The target was mitochondrial glutaredoxin-2 from Brachycera.

Target sequence: MGSVVSQLPKASIVDMSSPQAVFVQNTLKQHKVVIFSKSSCPYCSMAKDQFKKLNVPYHVVELDQRNDCSDIQNVLGEMTGARTVPRCFIDGTFIGGGTDVKKMYETGALQKYFN

Starting nanobody, numbered sequentially along the chain: QVQLVETGGGLVQTGGSLRLSCKASGRILLNIIMGWFRQAPGKERDFVAKIQVFLGTTTYADSVKGRFTISRDNASNMVYLLMNNLKPEDTAVYYCAARLNGPNPFDSPSAYDYWGQGTQVTVSS

Co-folded model of the target and the binder:
Amino acid sequence: MGSVVSQLPKASIVDMSSPQAVFVQNTLKQHKVVIFSKSSCPYCSMAKDQFKKLNVPYHVVELDQRNDCSDIQNVLGEMTGARTVPRCFIDGTFIGGGTDVKKMYETGALQKYFN
Amino acid sequence: QVQLVETGGGLVQTGGSLRLSCKASGRILLNIIMGWFRQAPGKERDFVAKIQVFLGTTTYADSVKGRFTISRDNASNMVYLLMNNLKPEDTAVYYCAARLNGPNPFDSPSAYDYWGQGTQVTVSS
Repeated sequence: MGSVVSQLPKASIVDMSSPQAVFVQNTLKQHKVVIFSKSSCPYCSMAKDQFKKLNVPYHVVELDQRNDCSDIQNVLGEMTGARTVPRCFIDGTFIGGGTDVKKMYETGALQKYFN
Repeated sequence: QVQLVETGGGLVQTGGSLRLSCKASGRILLNIIMGWFRQAPGKERDFVAKIQVFLGTTTYADSVKGRFTISRDNASNMVYLLMNNLKPEDTAVYYCAARLNGPNPFDSPSAYDYWGQGTQVTVSS
């Protein structure tokens, strides 16, 4: 039986079994496009507009309408490097915030996910 | 910053098996994608397999489907490539790679931010 405890520092501090980590995981598995959003955020509206222009389904989680907003933002922070909104995902892969998604639309890169 | 170290390469006969390991260390984001690429002499680096660590989703190149299996040990930050029914055309340097955040969704080598040093796999007839 090997020594696991002395091996190394674990970089992750997020509890993968928390209800919020499980919620994020399941949401990403159930929907091709997921936007973690706050309802009055201009950059969140910017991201949504790009998918609207493509006429594709997109799933929105409005964090400011939830009791566990901060806990979900902690999971998203560990996943993406920032707690800010929007956090946009396609096929479970983080693709950026609002300006990133807009730039992807303008360059044609976003459209490639939907052929 | 992520560092990747491959082990497990070597010489094996046609039809044989080998398991490659990739140890990841450093600051590892939950939405990391880890994968394997290979480069045969005189050829470009080709995609072999990937695993989306947080979701567990795997993808394989057509040339290895049914023969190779990518897996991850959640506790140890290890990623494995089990290679069964090896053929001479599988001979290559195998590289572990990691792709962190960003808008680039594709499996070209340019999409991957971190690379291991590579481990040689040689399949003899």

All structures and effects on binding described here are a computational model's best guesses, and none was measured.

The first mutant combined I28→L, L29→S and I33→P in CDR1, and the predicted effect on binding was severely detrimental. In the parent, here the starting design, binder L29 lay against target M79, while I28 and I33 only grazed target E78 and T93, respectively. The mutant could not be placed reliably on the target. Serine may have given up a useful hydrophobic contact, and proline may have distorted the backbone at the end of the loop, but the loss could not be assigned to any single change. None was kept.

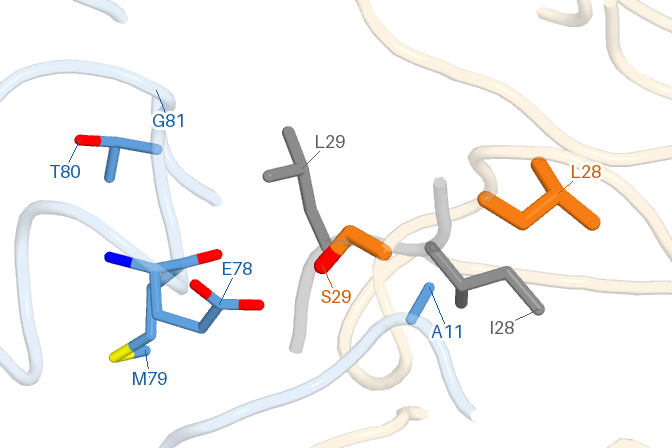
The L29→S and I28→L changes, with the mutant laid onto the parent's pose, showing old side chains in gray, new ones in orange and target A11, E78, M79, T80 and G81 in blue. These views use one predicted model apiece and draw its polar contacts as dashes; the discussion ignores those that don't recur across predictions.

Assessed for binding to the target, the L55→A mutant was predicted to bind less strongly than the parent. This CDR2 leucine had rested against Q25, L28 and K29 on a target helix and G92 in a nearby target loop. With alanine, no dependable binding arrangement emerged. A methyl group was probably too short to bridge the helix and the loop, and leucine stayed.

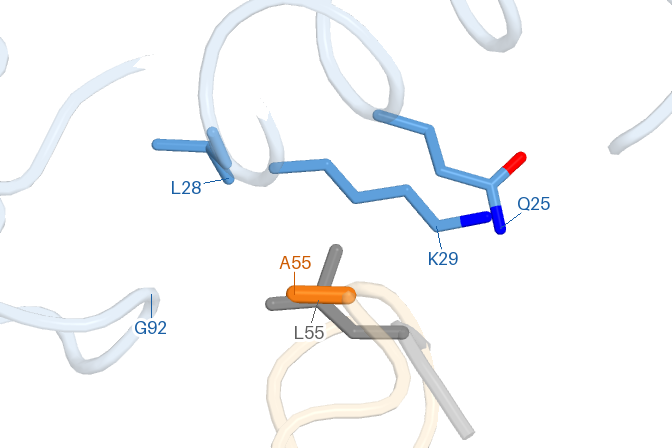
The L55→A change beside target Q25, L28, K29 and G92.

For P105→G in CDR3, the predicted outcome was essentially no change in affinity. The proline had leaned on target Y113, whereas glycine made no lasting contact. Neither that contact nor the rigidity of the proline ring appeared to matter much in this parent, which was retained.

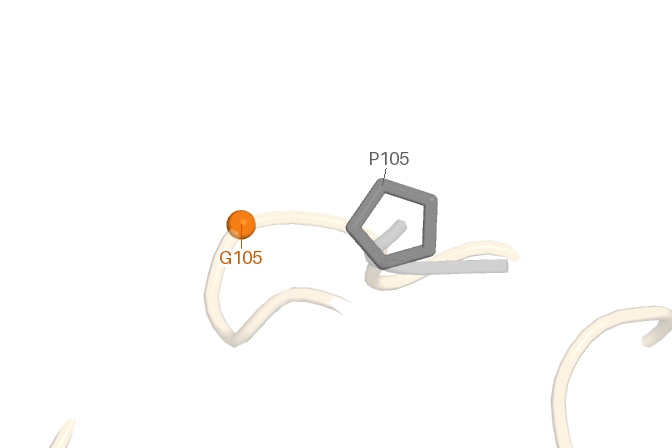
The P105→G change, with the parent laid onto the mutant's pose and no target residue near enough to draw.

My read on L29→G was a probable loss of predicted affinity. Glycine removed the CDR1 side chain that had met target M79, and the binder's position became uncertain. Unlike the earlier serine, this change was made alone, so it showed that position 29 mattered in its own right. Lost hydrophobic contact and a more flexible loop were both plausible causes. The change was dropped.

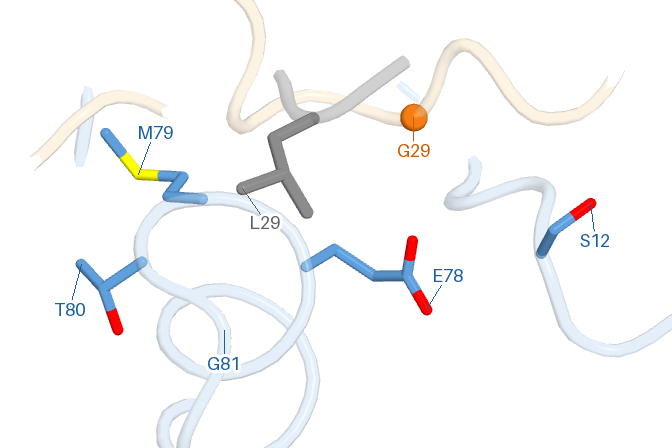
The L29→G change near target S12, E78, M79, T80 and G81.

The sequence containing F54→Y was predicted to bind the target more loosely. In CDR2, F54 had sat among target M16, V24, Q25 and M79, with its backbone hydrogen-bonded to Q25. Tyrosine preserved the ring and added only a hydroxyl, yet the mutant had no convincing fit to the target. The largely nonpolar surroundings probably suited a bare ring better than one with a polar tip, and phenylalanine remained.

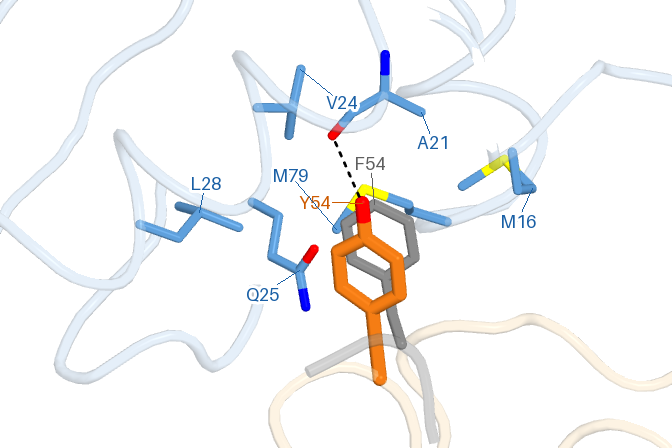
The F54→Y change among target M16, A21, V24, Q25, L28 and M79.

The binder with L55→F was a weaker predicted hit than the parent. Leucine's fit between the target's Q25–K29 stretch and G92 gave way to a complex too uncertain to interpret. Since both a smaller and a larger nonpolar residue had lost ground, this site seemed to depend on size and shape as well as hydrophobicity. The parent was unchanged.

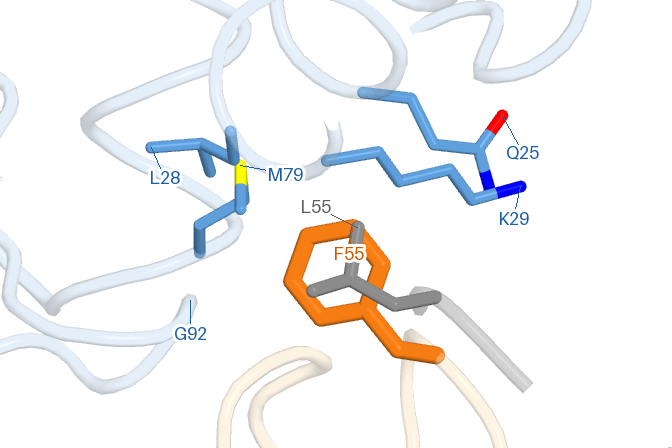
The L55→F change with target Q25, L28, K29, M79 and G92.

The computed effect of F106→D on binding was neutral. The CDR3 phenylalanine had lain against target K112, and aspartate had no persistent partner. An acid near a lysine might have formed a salt bridge, but none appeared. Losing the ring at so little cost suggested that its contact was peripheral. With nothing gained, F106 was retained.

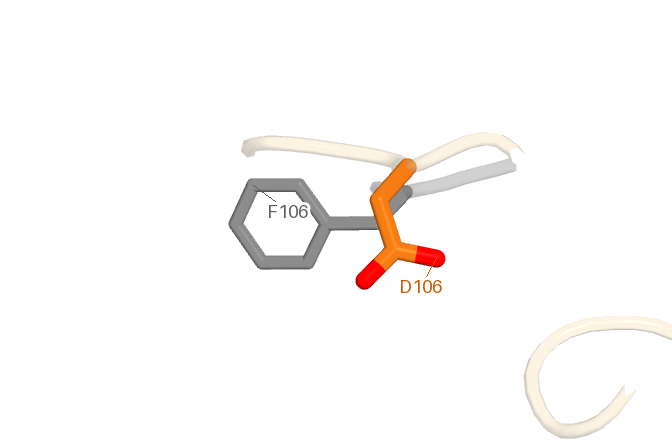
The F106→D change, with the parent laid onto the mutant's pose and no target residue within drawing range.

When the L55→D mutant was assessed, it was predicted to bind far less strongly than the parent. No trustworthy arrangement replaced leucine's contacts with target Q25, L28, K29 and G92. A carboxylate is costly to strip of water, which could explain why aspartate fared worse here than alanine or phenylalanine. The nearby positive charge of target K29 evidently did not compensate, and the change was discarded.

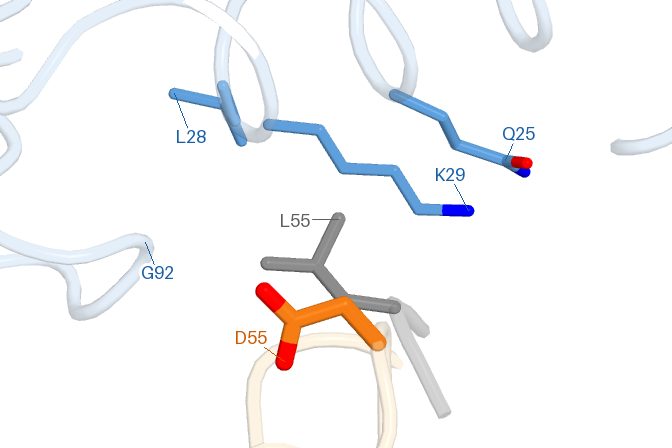
The L55→D change next to target Q25, L28, K29 and G92.

For P105→L, the prediction was no real change in affinity. Leucine took over proline's contact with target Y113. Elsewhere, the backbone of binder P103 lost its hydrogen bond to that tyrosine, and binder L30 lost touch with target V14. Together with the glycine result, this suggested that position 105 tolerated quite different residues. Proline stayed in place.

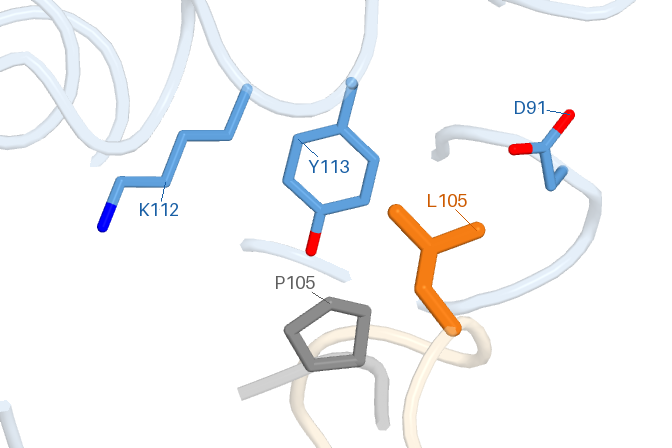
The P105→L change near target D91, K112 and Y113, with the parent laid onto the mutant's pose.

I read the combination of L30→A, Q52→L and S108→E as a probable large gain in predicted affinity. In CDR1, L30 had touched target V14, M16, E78 and M79. Alanine gave up V14 and M16 but still met E78 and M79, and it preserved the hydrogen bond between its own backbone and that of E78. In CDR2, Q52 had brushed target G92, and leucine made similarly faint contact with target D91 and T93. Position 108 in CDR3 had no stable contact before or after.

These contacts did not explain so large a gain. A smaller residue at 30 might have let CDR1 settle more comfortably, but no mutant separated the three changes. All were carried forward in the new parent.

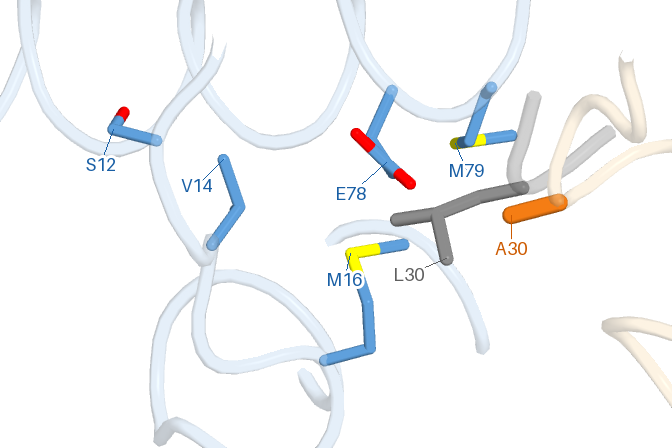
The L30→A change beside target S12, V14, M16, E78 and M79.

The sequence containing L55→D, now built on this parent, was predicted to bind far more loosely. Leucine had still been lodged against target Q25, L28, K29 and G92, and its backbone had also formed a hydrogen bond to K29. Aspartate again left the binder without a well-defined position. The same result in two backgrounds strengthened the inference that this site disfavored a short, charged side chain. Leucine was kept.

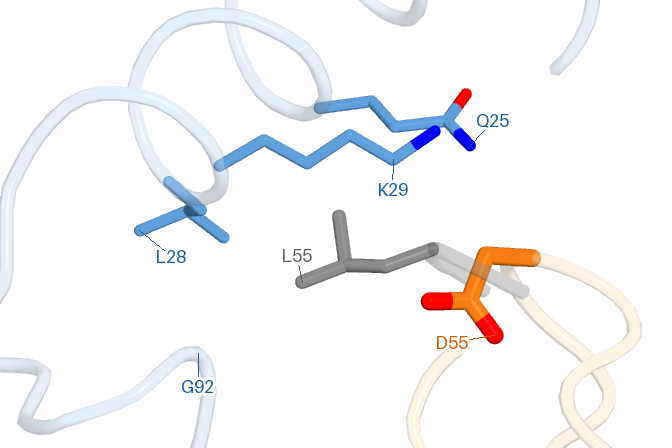
The L55→D change in the updated parent, with target Q25, L28, K29 and G92.

The binder with L100→Q was a stronger predicted hit than the parent. Neither residue at this CDR3 position made a consistent contact with the target, so the interface offered no direct explanation. A polar side chain may have suited the local environment or altered the loop's preferred shape. This mutant became the parent.

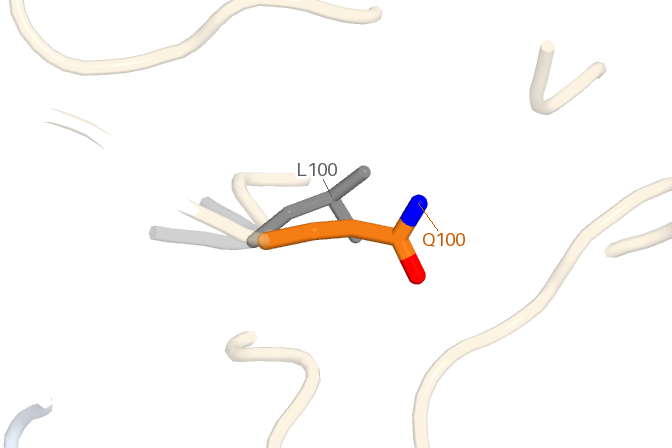
The L100→Q change, with no target residue close enough to show.

The modelled effect of F54→Y in this parent was strongly detrimental. Phenylalanine had nestled against target M16, A21, Q25 and M79, and this time the tyrosine complex was clear enough to inspect. It retained the contacts with M16, Q25 and M79 and the backbone hydrogen bond to Q25, while the packing against A21 was replaced by a hydrogen bond to that residue's backbone. The new bond presumably did not repay the cost of fitting a hydroxyl into the site and taking it out of water. That reading agreed with the earlier tyrosine mutant, and F54 stayed.

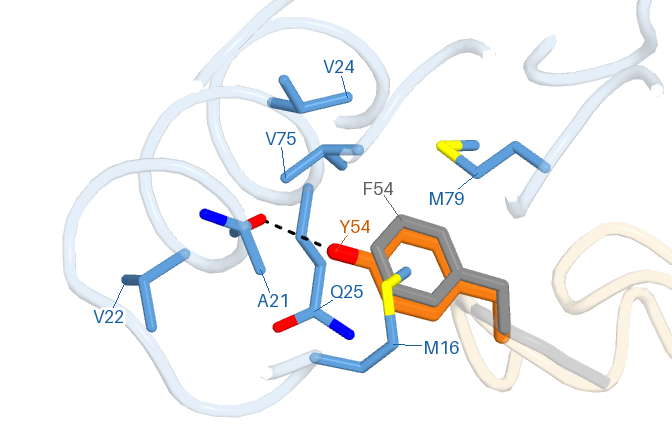
The F54→Y change among target M16, A21, V22, V24, Q25, V75 and M79.

Assessed together, L52→I, P105→M and F106→Y gave a mutant expected to bind less strongly than the parent. Isoleucine met target G92 as the parent's leucine had, and methionine maintained the contact with target Y113, but tyrosine only skimmed target K112. The backbone of binder N104 gained a hydrogen bond to target Y113, while binder N101 lost one to the backbone of target T80. That lost bond may have contributed, although no change could be singled out. The earlier tolerance at 105 and 106 had not guaranteed that this combination would be harmless, and it was set aside.

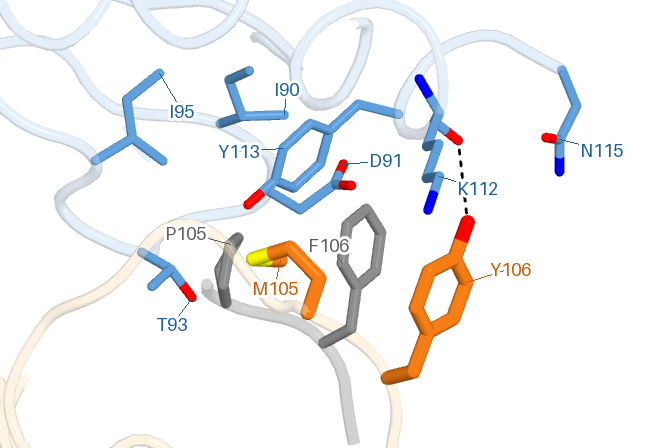
The P105→M and F106→Y changes near target residues including D91, T93, I95, K112 and Y113.

For L29→I, the predicted outcome was a loss of affinity. In this parent, the CDR1 leucine lay against target T80 and G81. Isoleucine met target M79 and T80 instead, and binder F54 lost its contact with target A21. Branching closer to the backbone may have shifted CDR1 and disturbed the seating of CDR2. As with glycine, replacing this leucine was unfavorable even though size and hydrophobicity were now conserved, so L29 remained.

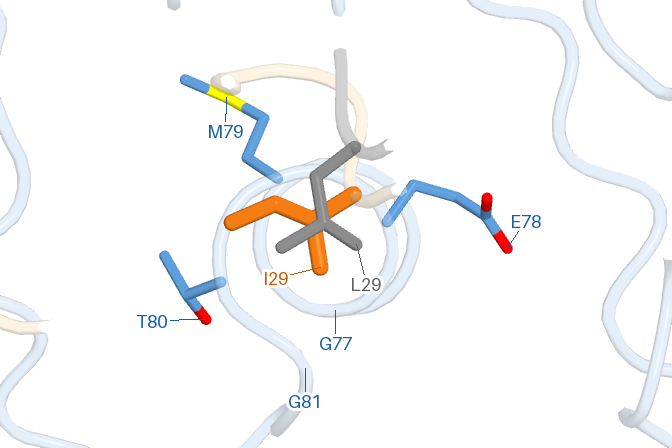
The L29→I change alongside target G77, E78, M79, T80 and G81.

My read on G102→Q was a probable gain in predicted affinity. The CDR3 glycine had lightly touched target F94 and I95, whereas glutamine held no regular contact of its own. The differences appeared elsewhere: binder N31 gained a hydrogen bond to the backbone of target M79, binder L52 reached target T93, and binder N101 came against target T80. Binder L55 lost its packing against target K29. Glutamine may have acted indirectly, restricting a flexible loop and adjusting how its neighbors sat. The change was kept.

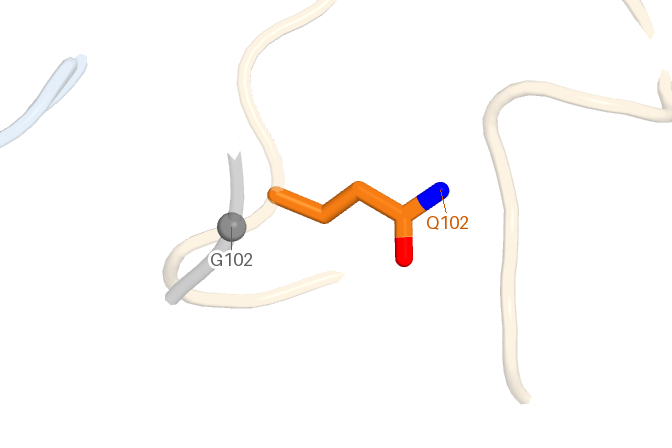
The G102→Q change, with no target residue near enough to appear.

That mutant was the best design overall. It carried L30→A, Q52→L, L100→Q, G102→Q and S108→E, had a confidently modelled interface, and was predicted to bind far better than the starting nanobody.

Final sequence: QVQLVETGGGLVQTGGSLRLSCKASGRILANIIMGWFRQAPGKERDFVAKILVFLGTTTYADSVKGRFTISRDNASNMVYLLMNNLKPEDTAVYYCAARQNQPNPFDEPSAYDYWGQGTQVTVSS

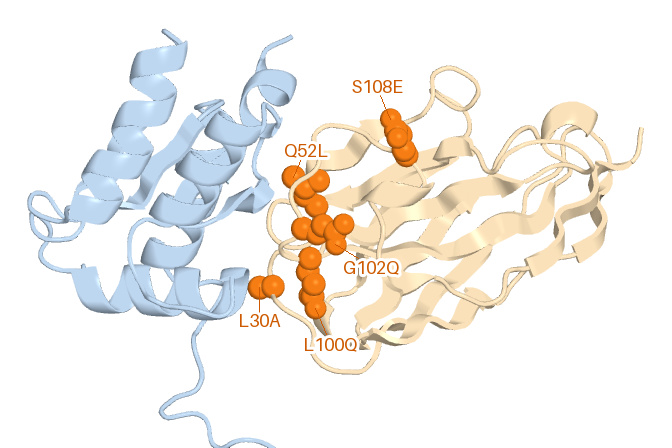
The whole final complex, with the target in pale blue, the binder in pale orange and side chains that differ from the start as orange spheres.

Taken together, the predictions favored a binder anchored by closely fitting nonpolar side chains at positions 54, 55 and 29. Position 54 did best with phenylalanine, set among target M16, A21, Q25 and M79. Position 55 preferred leucine, spanning target Q25, L28 and G92, and position 29 also preferred leucine, beside target T80. Around these anchors, binder A30, N31 and N101 formed hydrogen bonds to the target backbone at E78, M79 and T80, respectively, although the two asparagines were never varied. A small residue at 30 and leucine at 52, against target G92 and T93, were favored only as a set with E108.

In CDR3, the predictions favored glutamine at 100 and 102, even without direct contact. Binder positions 105 and 106, facing target K112 and Y113, tolerated the single changes tried but gained nothing from them. The changes to avoid for predicted affinity were aspartate at 55 above all, along with tyrosine at 54, alanine or phenylalanine at 55, and glycine or isoleucine at 29. At these anchors, even an added hydroxyl or a shifted methyl branch was enough to weaken the modelled binding.